The target, an Hpt domain-containing protein from Shimia: MFPDDHQDKFDRLRRHFMSGLPQREAEIEEHTATLLEHGADKSALDGLHLAAHKLAGICATYGLHRLGQLAEKAEALLERSQQQAPCDAEMESILVAADLLTEELGCVIETA

The starting binder, an antibody Fv: VH: QITLKESGPTLVKPTQTLTLTCTFSGFSLSRPEVAVSWIRQPPGKALEWLASIFIEDYKSYNPSLKSRLTVTKDTSKNQVVLTMTNMDPVDTATYYCARRLFAAFDYWGQGTLVTVSS VL: DIQMTQSPSSLSTSVGDRVTITCRASQDIDTVLAWYQQKPGKAPKLLIYDASTLWSGVASRFSGSGSGTDFTFTISSLQPEDVATYFCQQYYDDYATFGQGTKLEIK

Modelled complex:
């Protein structure tokens, strides 16, 4: 155990991060809905990539290991779409990854 | 008081497998953000993280070395064991175990120098 | 893989001087950066985590700042006991990486 004031600071940072997860889930769902309705929309793909990148980077810090792995997978799939539009097979993989990510976000939010 | 201590061989021949044990006290792997990690430092060079092991047996490995590394734990003994296969003279380094908390390494063992030579 | 580029590689200055060391990450790591002091033959000692938060028992002359890709470590007034090598470290993804270090000496 580290000193009480550092433990208290870590716990506060973790609670703040956790309190923001519903908004992150909603953002990912909005981008996913745009992709489902309009296909390979660049703005939605870029937004989803950014959301996945931010999650992937900080989940390990807070011990959210499965969420971090799903975010890293989604980010990797979306990295290719920054250079050229995804084909149908790539789009299907992106949508599956986004769905798994939002499912895990929901699970983490409920256990918080 | 939090302590960690590395133990194992100090001399290993090329191609042999290195096994190091970290014995720790003063904490447990009881929170998901806490790990015991292995970090090495070749003489005069930068630190290189090797592996971390967490609660529920979650593990992460340095991707460039993953095929050679295995980390395990025995929570009843407060021990973490690193196994590194196919040792080579370039793997000569001081090997540390450290506590990982919240993305930093706050407590370190004293380290053990492992020399790989014929 | 996130690379940490640290500068300068060595620095020689006088007691009482302000010391500045920088780290640059190859991609955005938010504030997930730590600074360490290492003296010869010893394990590293954590000084700063979360870019700017001092670890317990660390002297107030040490400070850190930055977010994203550019980070700065400062010793406001160098003391003789501060002679050491200083490292930055990130653990933003599931993998930690360290800077190559800055060797600090007194003239």
């Amino acid at each position: 155990m580290f000193p009480d004031d550092h433990q208290d600071k870590f716990d506060r940072l973790r609670r703040h991060f956790m309190s923001g997860l519903p908004q992150r889930e909603a953002e990912i769902e909005e981008h996913t809905a745009t992709l489902l309705e309009h296909g390979a929309d660049k703005s939605a793909l870029d937004g989803l990539h950014l959301a996945a990148h931010k999650l992937a980077g900080i989940c390990a810090t807070y011990g959210l290991h499965r969420l971090g792995q799903l975010a890293e997978k989604a980010e990797a799939l979306l990295e290719r779409s920054q250079q050229q539009a995804p084909c149908d097979a790539e789009m299907e993989s992106i949508l599956v990854a986004a769905d798994l990510l939002t499912e895990e976000l929901g699970c983490v939010i409920e256990t918080a | 008081q939090i302590t960690l201590k590395e133990s194992g061989p100090t001399l290993v021949k090329p191609t042999q497998t290195l096994t190091l044990t970290c014995t720790f006290s003063g904490f447990s792997l009881s929170r998901p953000e806490v790990a015991v990690s292995w970090i090495r430092q070749p003489p005069g060079k930068a630190l290189e993280w090797l592996a971390s092991i967490f609660i529920e047996d979650y593990k992460s490995y340095n991707p460039s070395l993953k095929s050679r590394l295995t980390v395990t734990k025995d929570t009843s003994k407060n021990q973490v064991v690193l196994t590194m296969t196919n040792m080579d003279p370039v793997d000569t380094a001081t090997y540390y175990c450290a506590r990982r908390l919240f993305a930093a390494f706050d407590y370190w063992g004293q380290g053990t120098l492992v020399t790989v030579s014929s | 893989d996130i690379q940490m580029t640290q500068s300068p590689s060595s620095l020689s200055t006088s007691v009482g001087d302000r010391v500045t060391i920088t780290c640059r990450a190859s991609q955005d790591i938010d504030t997930v950066l730590a600074w360490y002091q290492q003296k010869p033959g010893k394990a590293p000692k954590l000084l700063i985590y979360d870019a700017s938060t001092l670890w317990s028992g660390v002297a107030s002359r040490f400070s850190g700042s930055g977010s994203g890709t550019d980070f700065t470590f400062t010793i406001s007034s160098l003391q003789p006991e501060d002679v050491a090598t200083y490292f930055c470290q990130q653990y933003y993804d599931d993998y930690a990486t360290f800077g190559q270090g800055t060797k600090l000496e007194i003239k």

Binder residues carry H: or L: for the heavy or light chain, and target residues have no prefix. Numbering is sequential along each chain. All structures and binding changes here are computational predictions, not observations.

The site is mostly helical. H:Phe102 rests against Phe10, Leu13, Thr61 and Tyr62, while H:Phe54 and H:Tyr58 meet His65. L:Tyr49 and L:Trp55 sit by His6, near the target's N-terminus. The starting binder serves as the current lead until a variant beats it.

Round 1 tries H:p.Glu33Tyr with H:p.Phe102Leu. Predicted verdict: loss. The first swap removes an acid near Asp11, and the second shrinks the CDR-H3 side chain lying against Phe10 and Tyr62. Leucine may fit that aromatic patch less well, but the model cannot place this variant reliably, and either swap could be responsible.

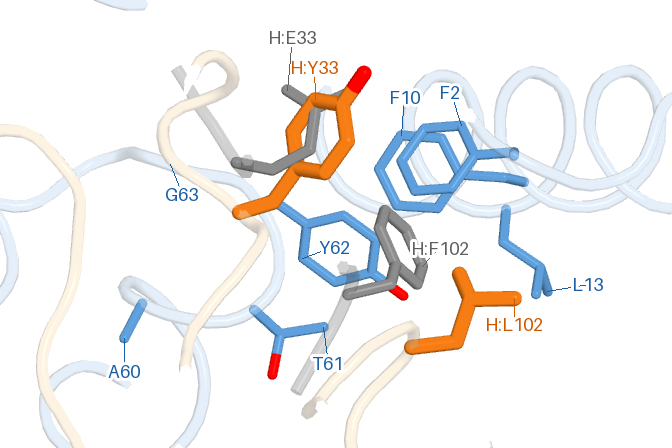
H:p.Glu33Tyr and H:p.Phe102Leu near Phe10, Thr61 and Tyr62, with old side chains gray, new ones orange and target residues blue. Here and below, any dashes link polar atoms that lie close in one sampled model; the description keeps to bonds found in a majority of the models.

Round 2 pairs H:p.Ser60Leu with L:p.Asp93Phe, which, per the model, probably enhances recognition. H:Ser60 has no stable contact, whereas leucine grazes Ala60 and Glu72. In CDR-L3, an acid near Glu72 becomes a ring brushing Gly57, and elsewhere L:Asp50 gains a salt bridge to Lys9. Relief of charge repulsion may contribute. Both swaps enter the current lead.

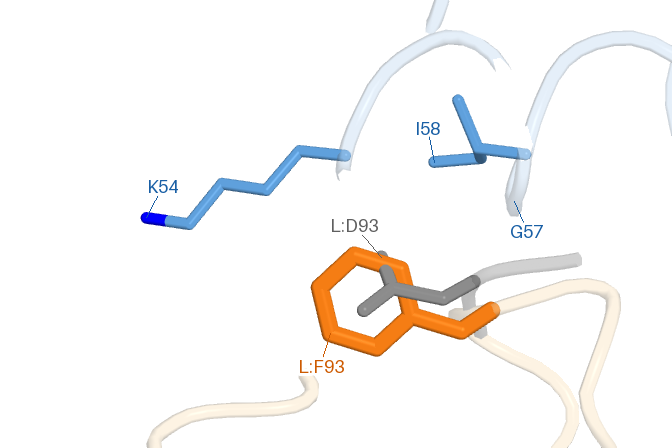
L:p.Asp93Phe beside Lys54, Gly57 and Ile58, with the old binder overlaid on the new pose.

Looking at L:p.Tyr49Arg with L:p.Asp94Thr in round 3, the predicted binding verdict is strongly unfavorable. L:Tyr49 hydrogen-bonds to His6 and lies against Lys9 and Phe10, while L:Asp94 bonds to the backbone of Gly57 and Ala60. No dependable pose emerges, though arginine beside the positive Lys9 is a plausible liability.

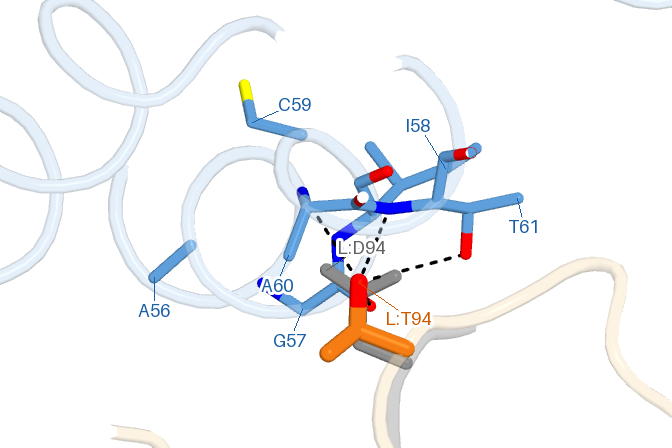
L:p.Asp94Thr alongside the target stretch from Ala56 to Thr61.

Round 4 tests H:p.Tyr58Phe alone. Predicted verdict: loss. This CDR-H2 ring still meets His65 and Gln69 but loses its packing against Ala60. Only the hydroxyl is removed, which suggests that it helps seat the ring.

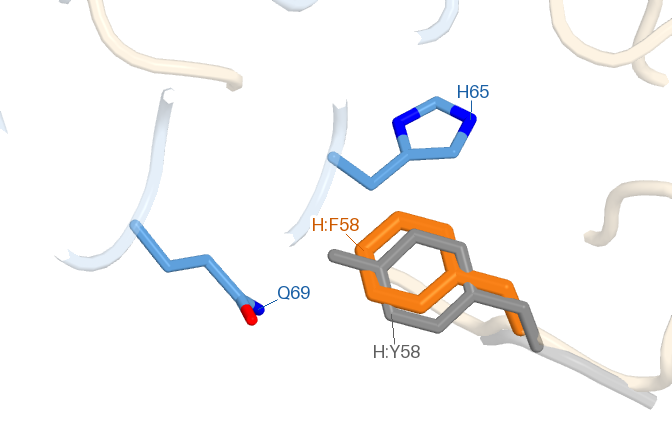
H:p.Tyr58Phe by His65 and Gln69, with the old binder overlaid on the new pose.

Round 5 combines H:p.Glu33Asn and L:p.Ser56Arg, and the model expects sharply impaired recognition. In the current lead, H:Glu33 skims Arg14 and the Ala60 to Gly63 stretch, and L:Ser56 hydrogen-bonds to His6. A long arginine may not reproduce that short-range bond, but the variant's placement is too uncertain to tell.

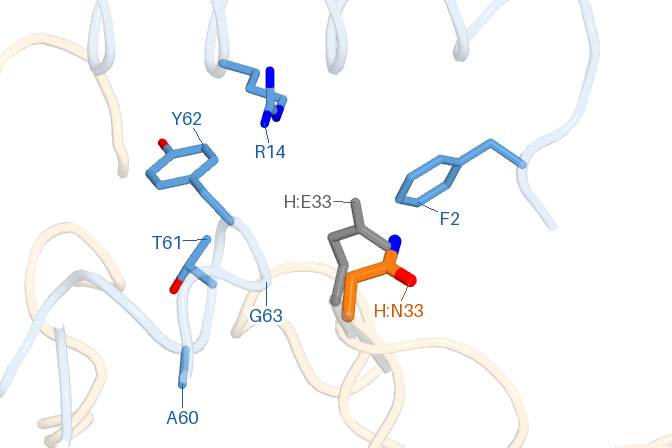
H:p.Glu33Asn near Phe2, Arg14 and Tyr62.

For H:p.Tyr58Leu with L:p.Asp50Asn in round 6, the computed verdict is strongly unfavorable. Leucine replaces the ring spanning Ala60, His65 and Gln69, and asparagine removes the charge that pairs with Lys9. Either could be costly, and there is no trustworthy structure to separate them.

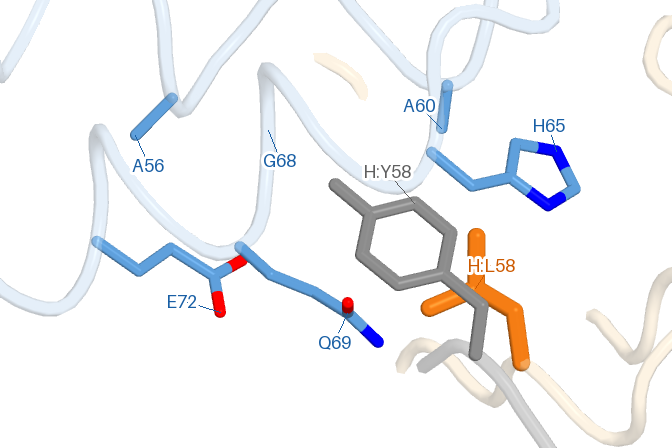
H:p.Tyr58Leu among Ala60, His65, Gln69 and Glu72.

Round 7 brings H:p.Arg99Tyr and L:p.Tyr49Glu. Predicted verdict: a large loss. The swaps replace an arginine bonded to the Met1 backbone and the framework ring covering His6, Lys9 and Phe10. The new contacts are unresolved. Variants with either charge at L:49 have now fared badly, hinting that the ring matters, although each carries a second swap.

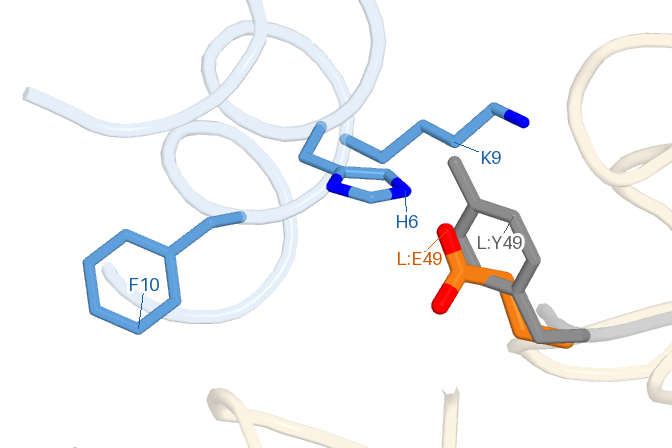
L:p.Tyr49Glu next to His6, Lys9 and Phe10.

Round 8 joins H:p.Ala104Ile and L:p.Tyr91Asn, which the model says probably improves recognition. Isoleucine just reaches Phe10, where alanine makes no lasting contact. Asparagine keeps tyrosine's light touch on Thr61 and adds one on Gly57. Extra hydrophobic bulk near Phe10 may help, but such faint contacts explain little. Both swaps carry forward.

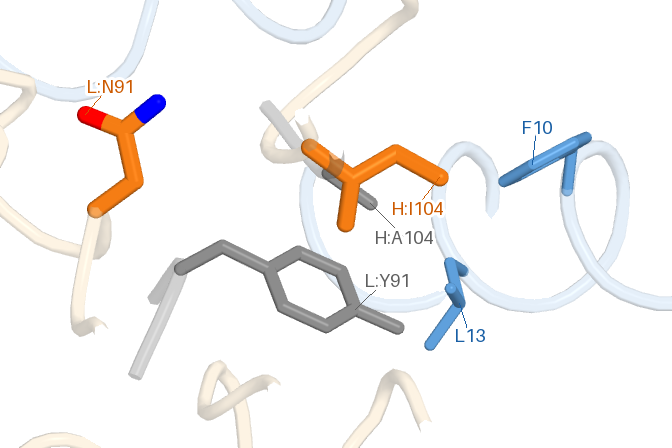
L:p.Tyr91Asn and H:p.Ala104Ile, shown with Phe10 and Leu13.

Looking at H:p.Arg31Trp and H:p.Ala103Glu in round 9, the modelled verdict is strongly unfavorable. H:Arg31 leans on Phe2, and H:Ala103 sits at the edge of Thr61. The variant has no reliable pose, so crowding by tryptophan and burial of an unpaired glutamate are only possibilities.

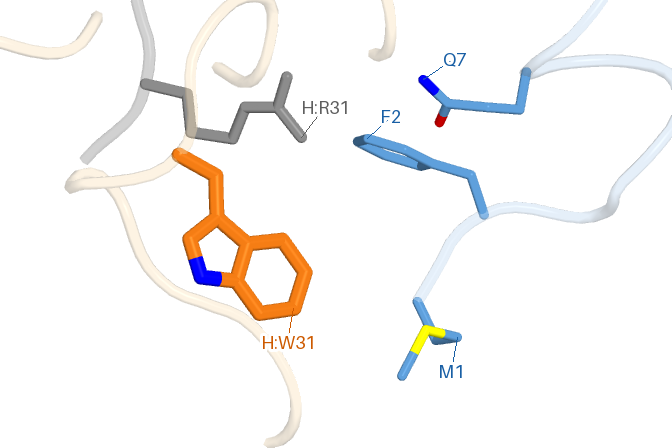
H:p.Arg31Trp near Met1, Phe2 and Gln7.

Round 10 tests L:p.Tyr92Phe. Predicted verdict: neutral. Tyrosine rests on Ile58, while phenylalanine only brushes Ile58 and Arg24. This hydroxyl appears dispensable, unlike that of H:Tyr58. The current lead keeps its tyrosine.

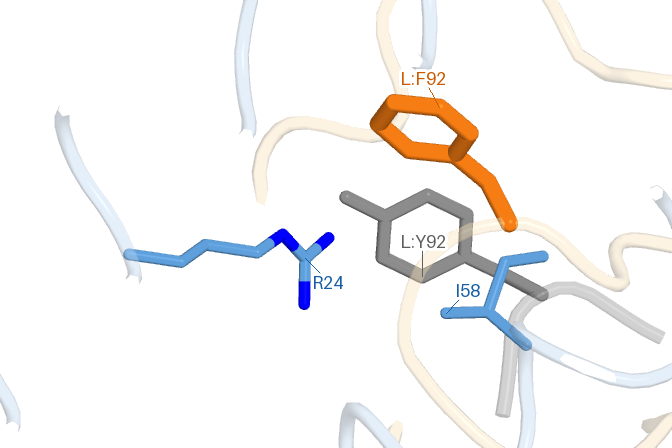
L:p.Tyr92Phe with Arg24 and Ile58.

Round 11 makes the swap L:p.Asp94Gly, which, per the model, probably enhances recognition greatly. Aspartate sits against Gly57 with a backbone hydrogen bond, whereas glycine merely grazes Gly57 and Thr61. The gains appear elsewhere: H:Tyr58 bonds to the backbone of Ala56 and Gly68, and H:Gly26 to that of Met1. A smaller, more flexible CDR-L3 residue may let the whole Fv settle better. Glycine joins the current lead.

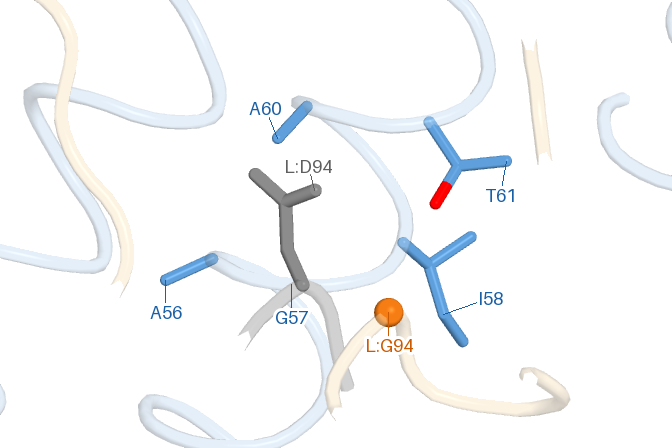
L:p.Asp94Gly beside Gly57, Ala60 and Thr61.

For H:p.Leu60Phe with L:p.Ser56Tyr in round 12, the predicted verdict is strongly unfavorable. Phenylalanine extends leucine's packing on Gly57 and Ala60 to Ala56 and Glu72. Tyrosine trades serine's hydrogen bonds to Asp5 and His6 for packing against Pro3 and His6. Although H:Tyr58 gains a bond to Glu72, H:Ile2 and H:Gly26 release Met1, and H:Pro32 stops packing against His65. The added bulk may shift the binder.

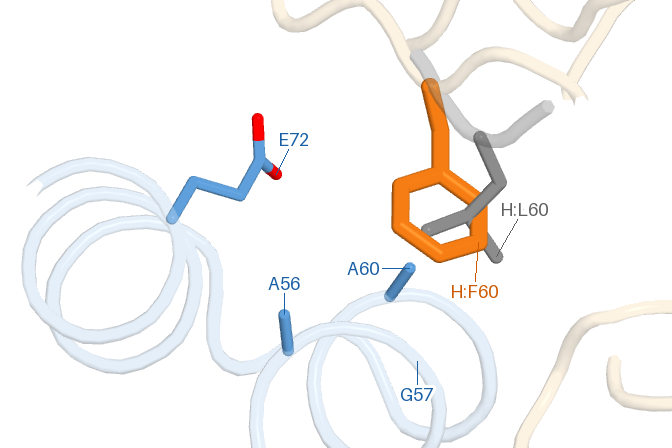
H:p.Leu60Phe among Ala56, Gly57, Ala60 and Glu72.

Round 13 tries H:p.Tyr58Phe with L:p.Phe93Asp. Predicted verdict: loss. Without its hydroxyl, H:58 gives up the bonds to Ala56 and Gly68. Aspartate at L:93 makes only glancing contacts in place of packing on Lys54 and Ile58, and several contacts with Met1 and Phe2 disappear. The result agrees with round 4, though both swaps could contribute.

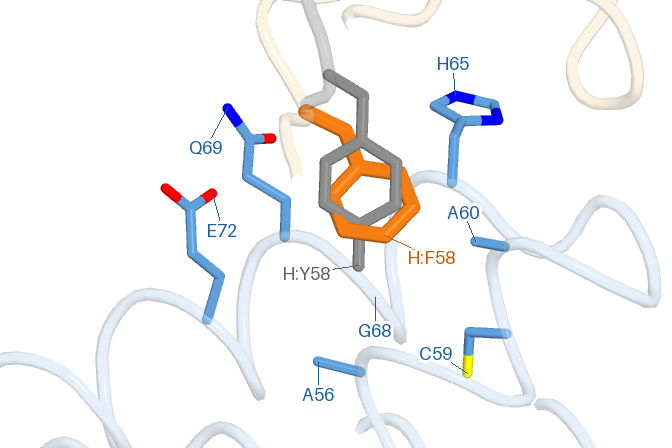
H:p.Tyr58Phe near Ala56, His65, Gly68 and Glu72.

Round 14 pairs H:p.Phe102Trp with H:p.Ala103Arg, and the model expects severely impaired recognition. Tryptophan keeps Phe10 and Tyr62 and picks up Thr61, but loses Phe2 and Arg14. Arginine presses against Thr61 and Tyr62, where alanine hardly reaches Thr61. Other contacts with Met1 and Phe2 also go, suggesting that the enlarged CDR-H3 displaces the target's N-terminus.

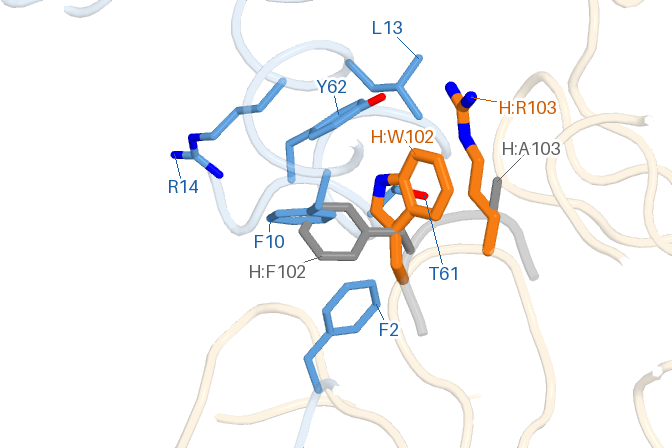
H:p.Phe102Trp and H:p.Ala103Arg with Phe2, Phe10, Arg14, Thr61 and Tyr62.

Looking at H:p.Glu33Asp with H:p.Phe102Gln in round 15, the computed binding verdict is neutral. The shorter acid exchanges a salt bridge to Arg14 for packing on Phe2 and Tyr62. Glutamine retains Phe2, Phe10 and Tyr62 and bonds to the Phe10 backbone. That bond and closer packing by H:Ile104 may offset contacts lost at Met1, Pro3 and Arg14. Neither swap is kept.

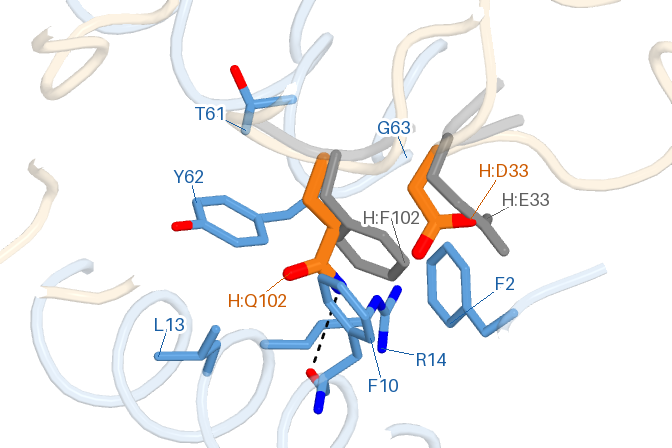
H:p.Phe102Gln and H:p.Glu33Asp near Phe2, Phe10, Arg14 and Tyr62.

Round 16 tests L:p.Leu54Tyr. Predicted verdict: neutral. Both side chains only skirt His6, and neighboring L:Trp55 loses its contact with Phe10 at no evident cost. This CDR-L2 position looks peripheral, and leucine stays.

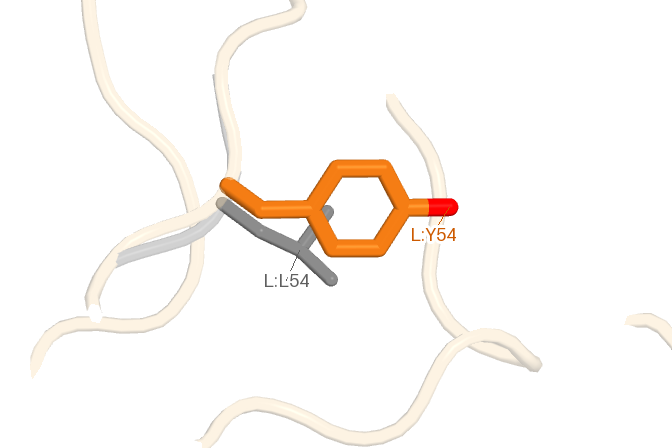
L:p.Leu54Tyr, with no target residue near enough to draw.

Round 17 combines H:p.Arg100Gln and L:p.Phe93Asp, which, per the model, probably impairs recognition. Arginine's hydrogen bond to Thr61 vanishes, and glutamine finds no stable partner. Aspartate keeps the backbone bond to Ile58 but lacks the ring's packing, and some contacts with Met1 and His65 go too. Glutamine's shorter reach may be part of the cost.

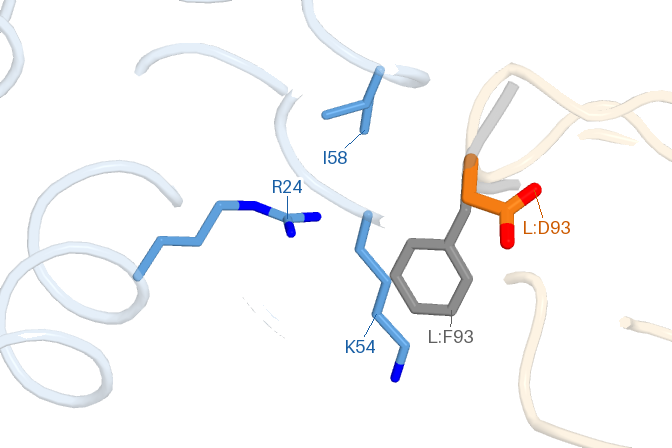
L:p.Phe93Asp beside Arg24, Lys54 and Ile58.

For L:p.Asp30Glu with L:p.Phe93Asp in round 18, the predicted verdict is neutral. The longer CDR-L1 acid keeps its hydrogen bond to His16 and adds packing there. Aspartate at L:93 retains Lys54 and the Ile58 backbone bond but no longer packs against Ile58, while H:Gly26 loses Met1 and H:Phe102 loses Arg14. Either glutamate compensates or the ring matters little. The current lead stands.

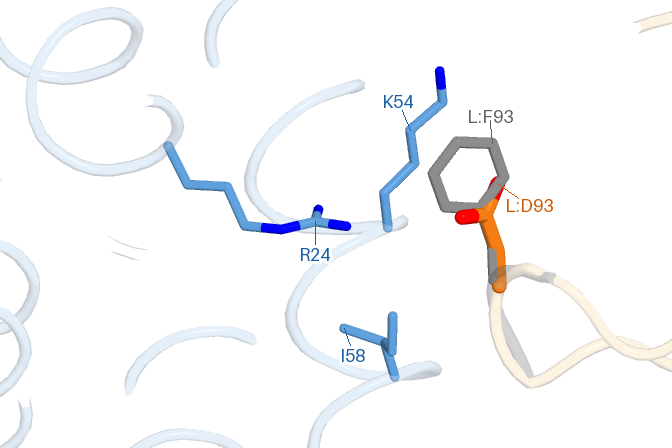
L:p.Phe93Asp, shown with Arg24, Lys54 and Ile58.

The best design overall comes from round 11 and is predicted to bind far better than the start. It carries H:p.Ser60Leu, H:p.Ala104Ile, L:p.Tyr91Asn, L:p.Asp93Phe and L:p.Asp94Gly.

Its sequence: VH: QITLKESGPTLVKPTQTLTLTCTFSGFSLSRPEVAVSWIRQPPGKALEWLASIFIEDYKLYNPSLKSRLTVTKDTSKNQVVLTMTNMDPVDTATYYCARRLFAIFDYWGQGTLVTVSS VL: DIQMTQSPSSLSTSVGDRVTITCRASQDIDTVLAWYQQKPGKAPKLLIYDASTLWSGVASRFSGSGSGTDFTFTISSLQPEDVATYFCQQNYFGYATFGQGTKLEIK

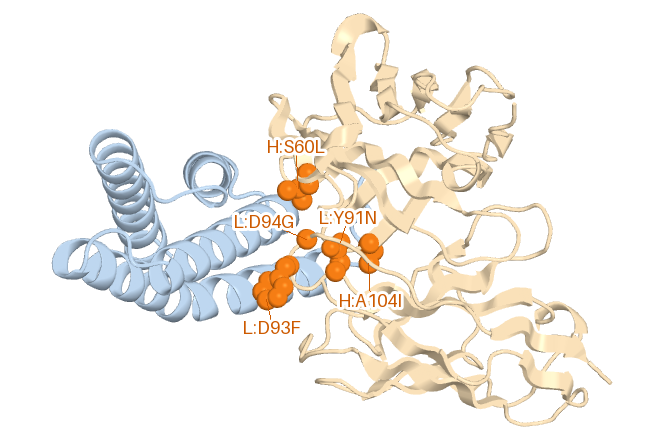
The whole final complex, with the target pale blue, the binder pale orange and side chains that differ from the start as orange spheres.

The predictions favor a binder that holds both the N-terminal segment and the surface from His53 to Glu72. On that surface, single swaps give the clearest guidance: glycine over aspartate at L:94, and tyrosine at H:58, whose ring covers His65 and Gln69 while its hydroxyl reaches the target backbone. Leucine at H:60 with phenylalanine at L:93, and isoleucine at H:104 with asparagine at L:91, are favored as pairs. H:Arg100 supplies a hydrogen bond to Thr61.

At the N-terminal segment, paired swaps more tentatively support an aromatic L:Tyr49 over His6 and Phe10, an acidic L:Asp50 opposite Lys9, and a small, polar L:Ser56. H:102 suits a side chain that spans Phe2, Phe10 and Tyr62, either phenylalanine or, alongside H:Asp33, glutamine. L:54 and L:92 tolerate the swaps tried. The predictions argue against charge at L:49, losing the H:58 hydroxyl, and combinations that put larger side chains at L:56 or H:103, where new local packing can come with lost contacts elsewhere.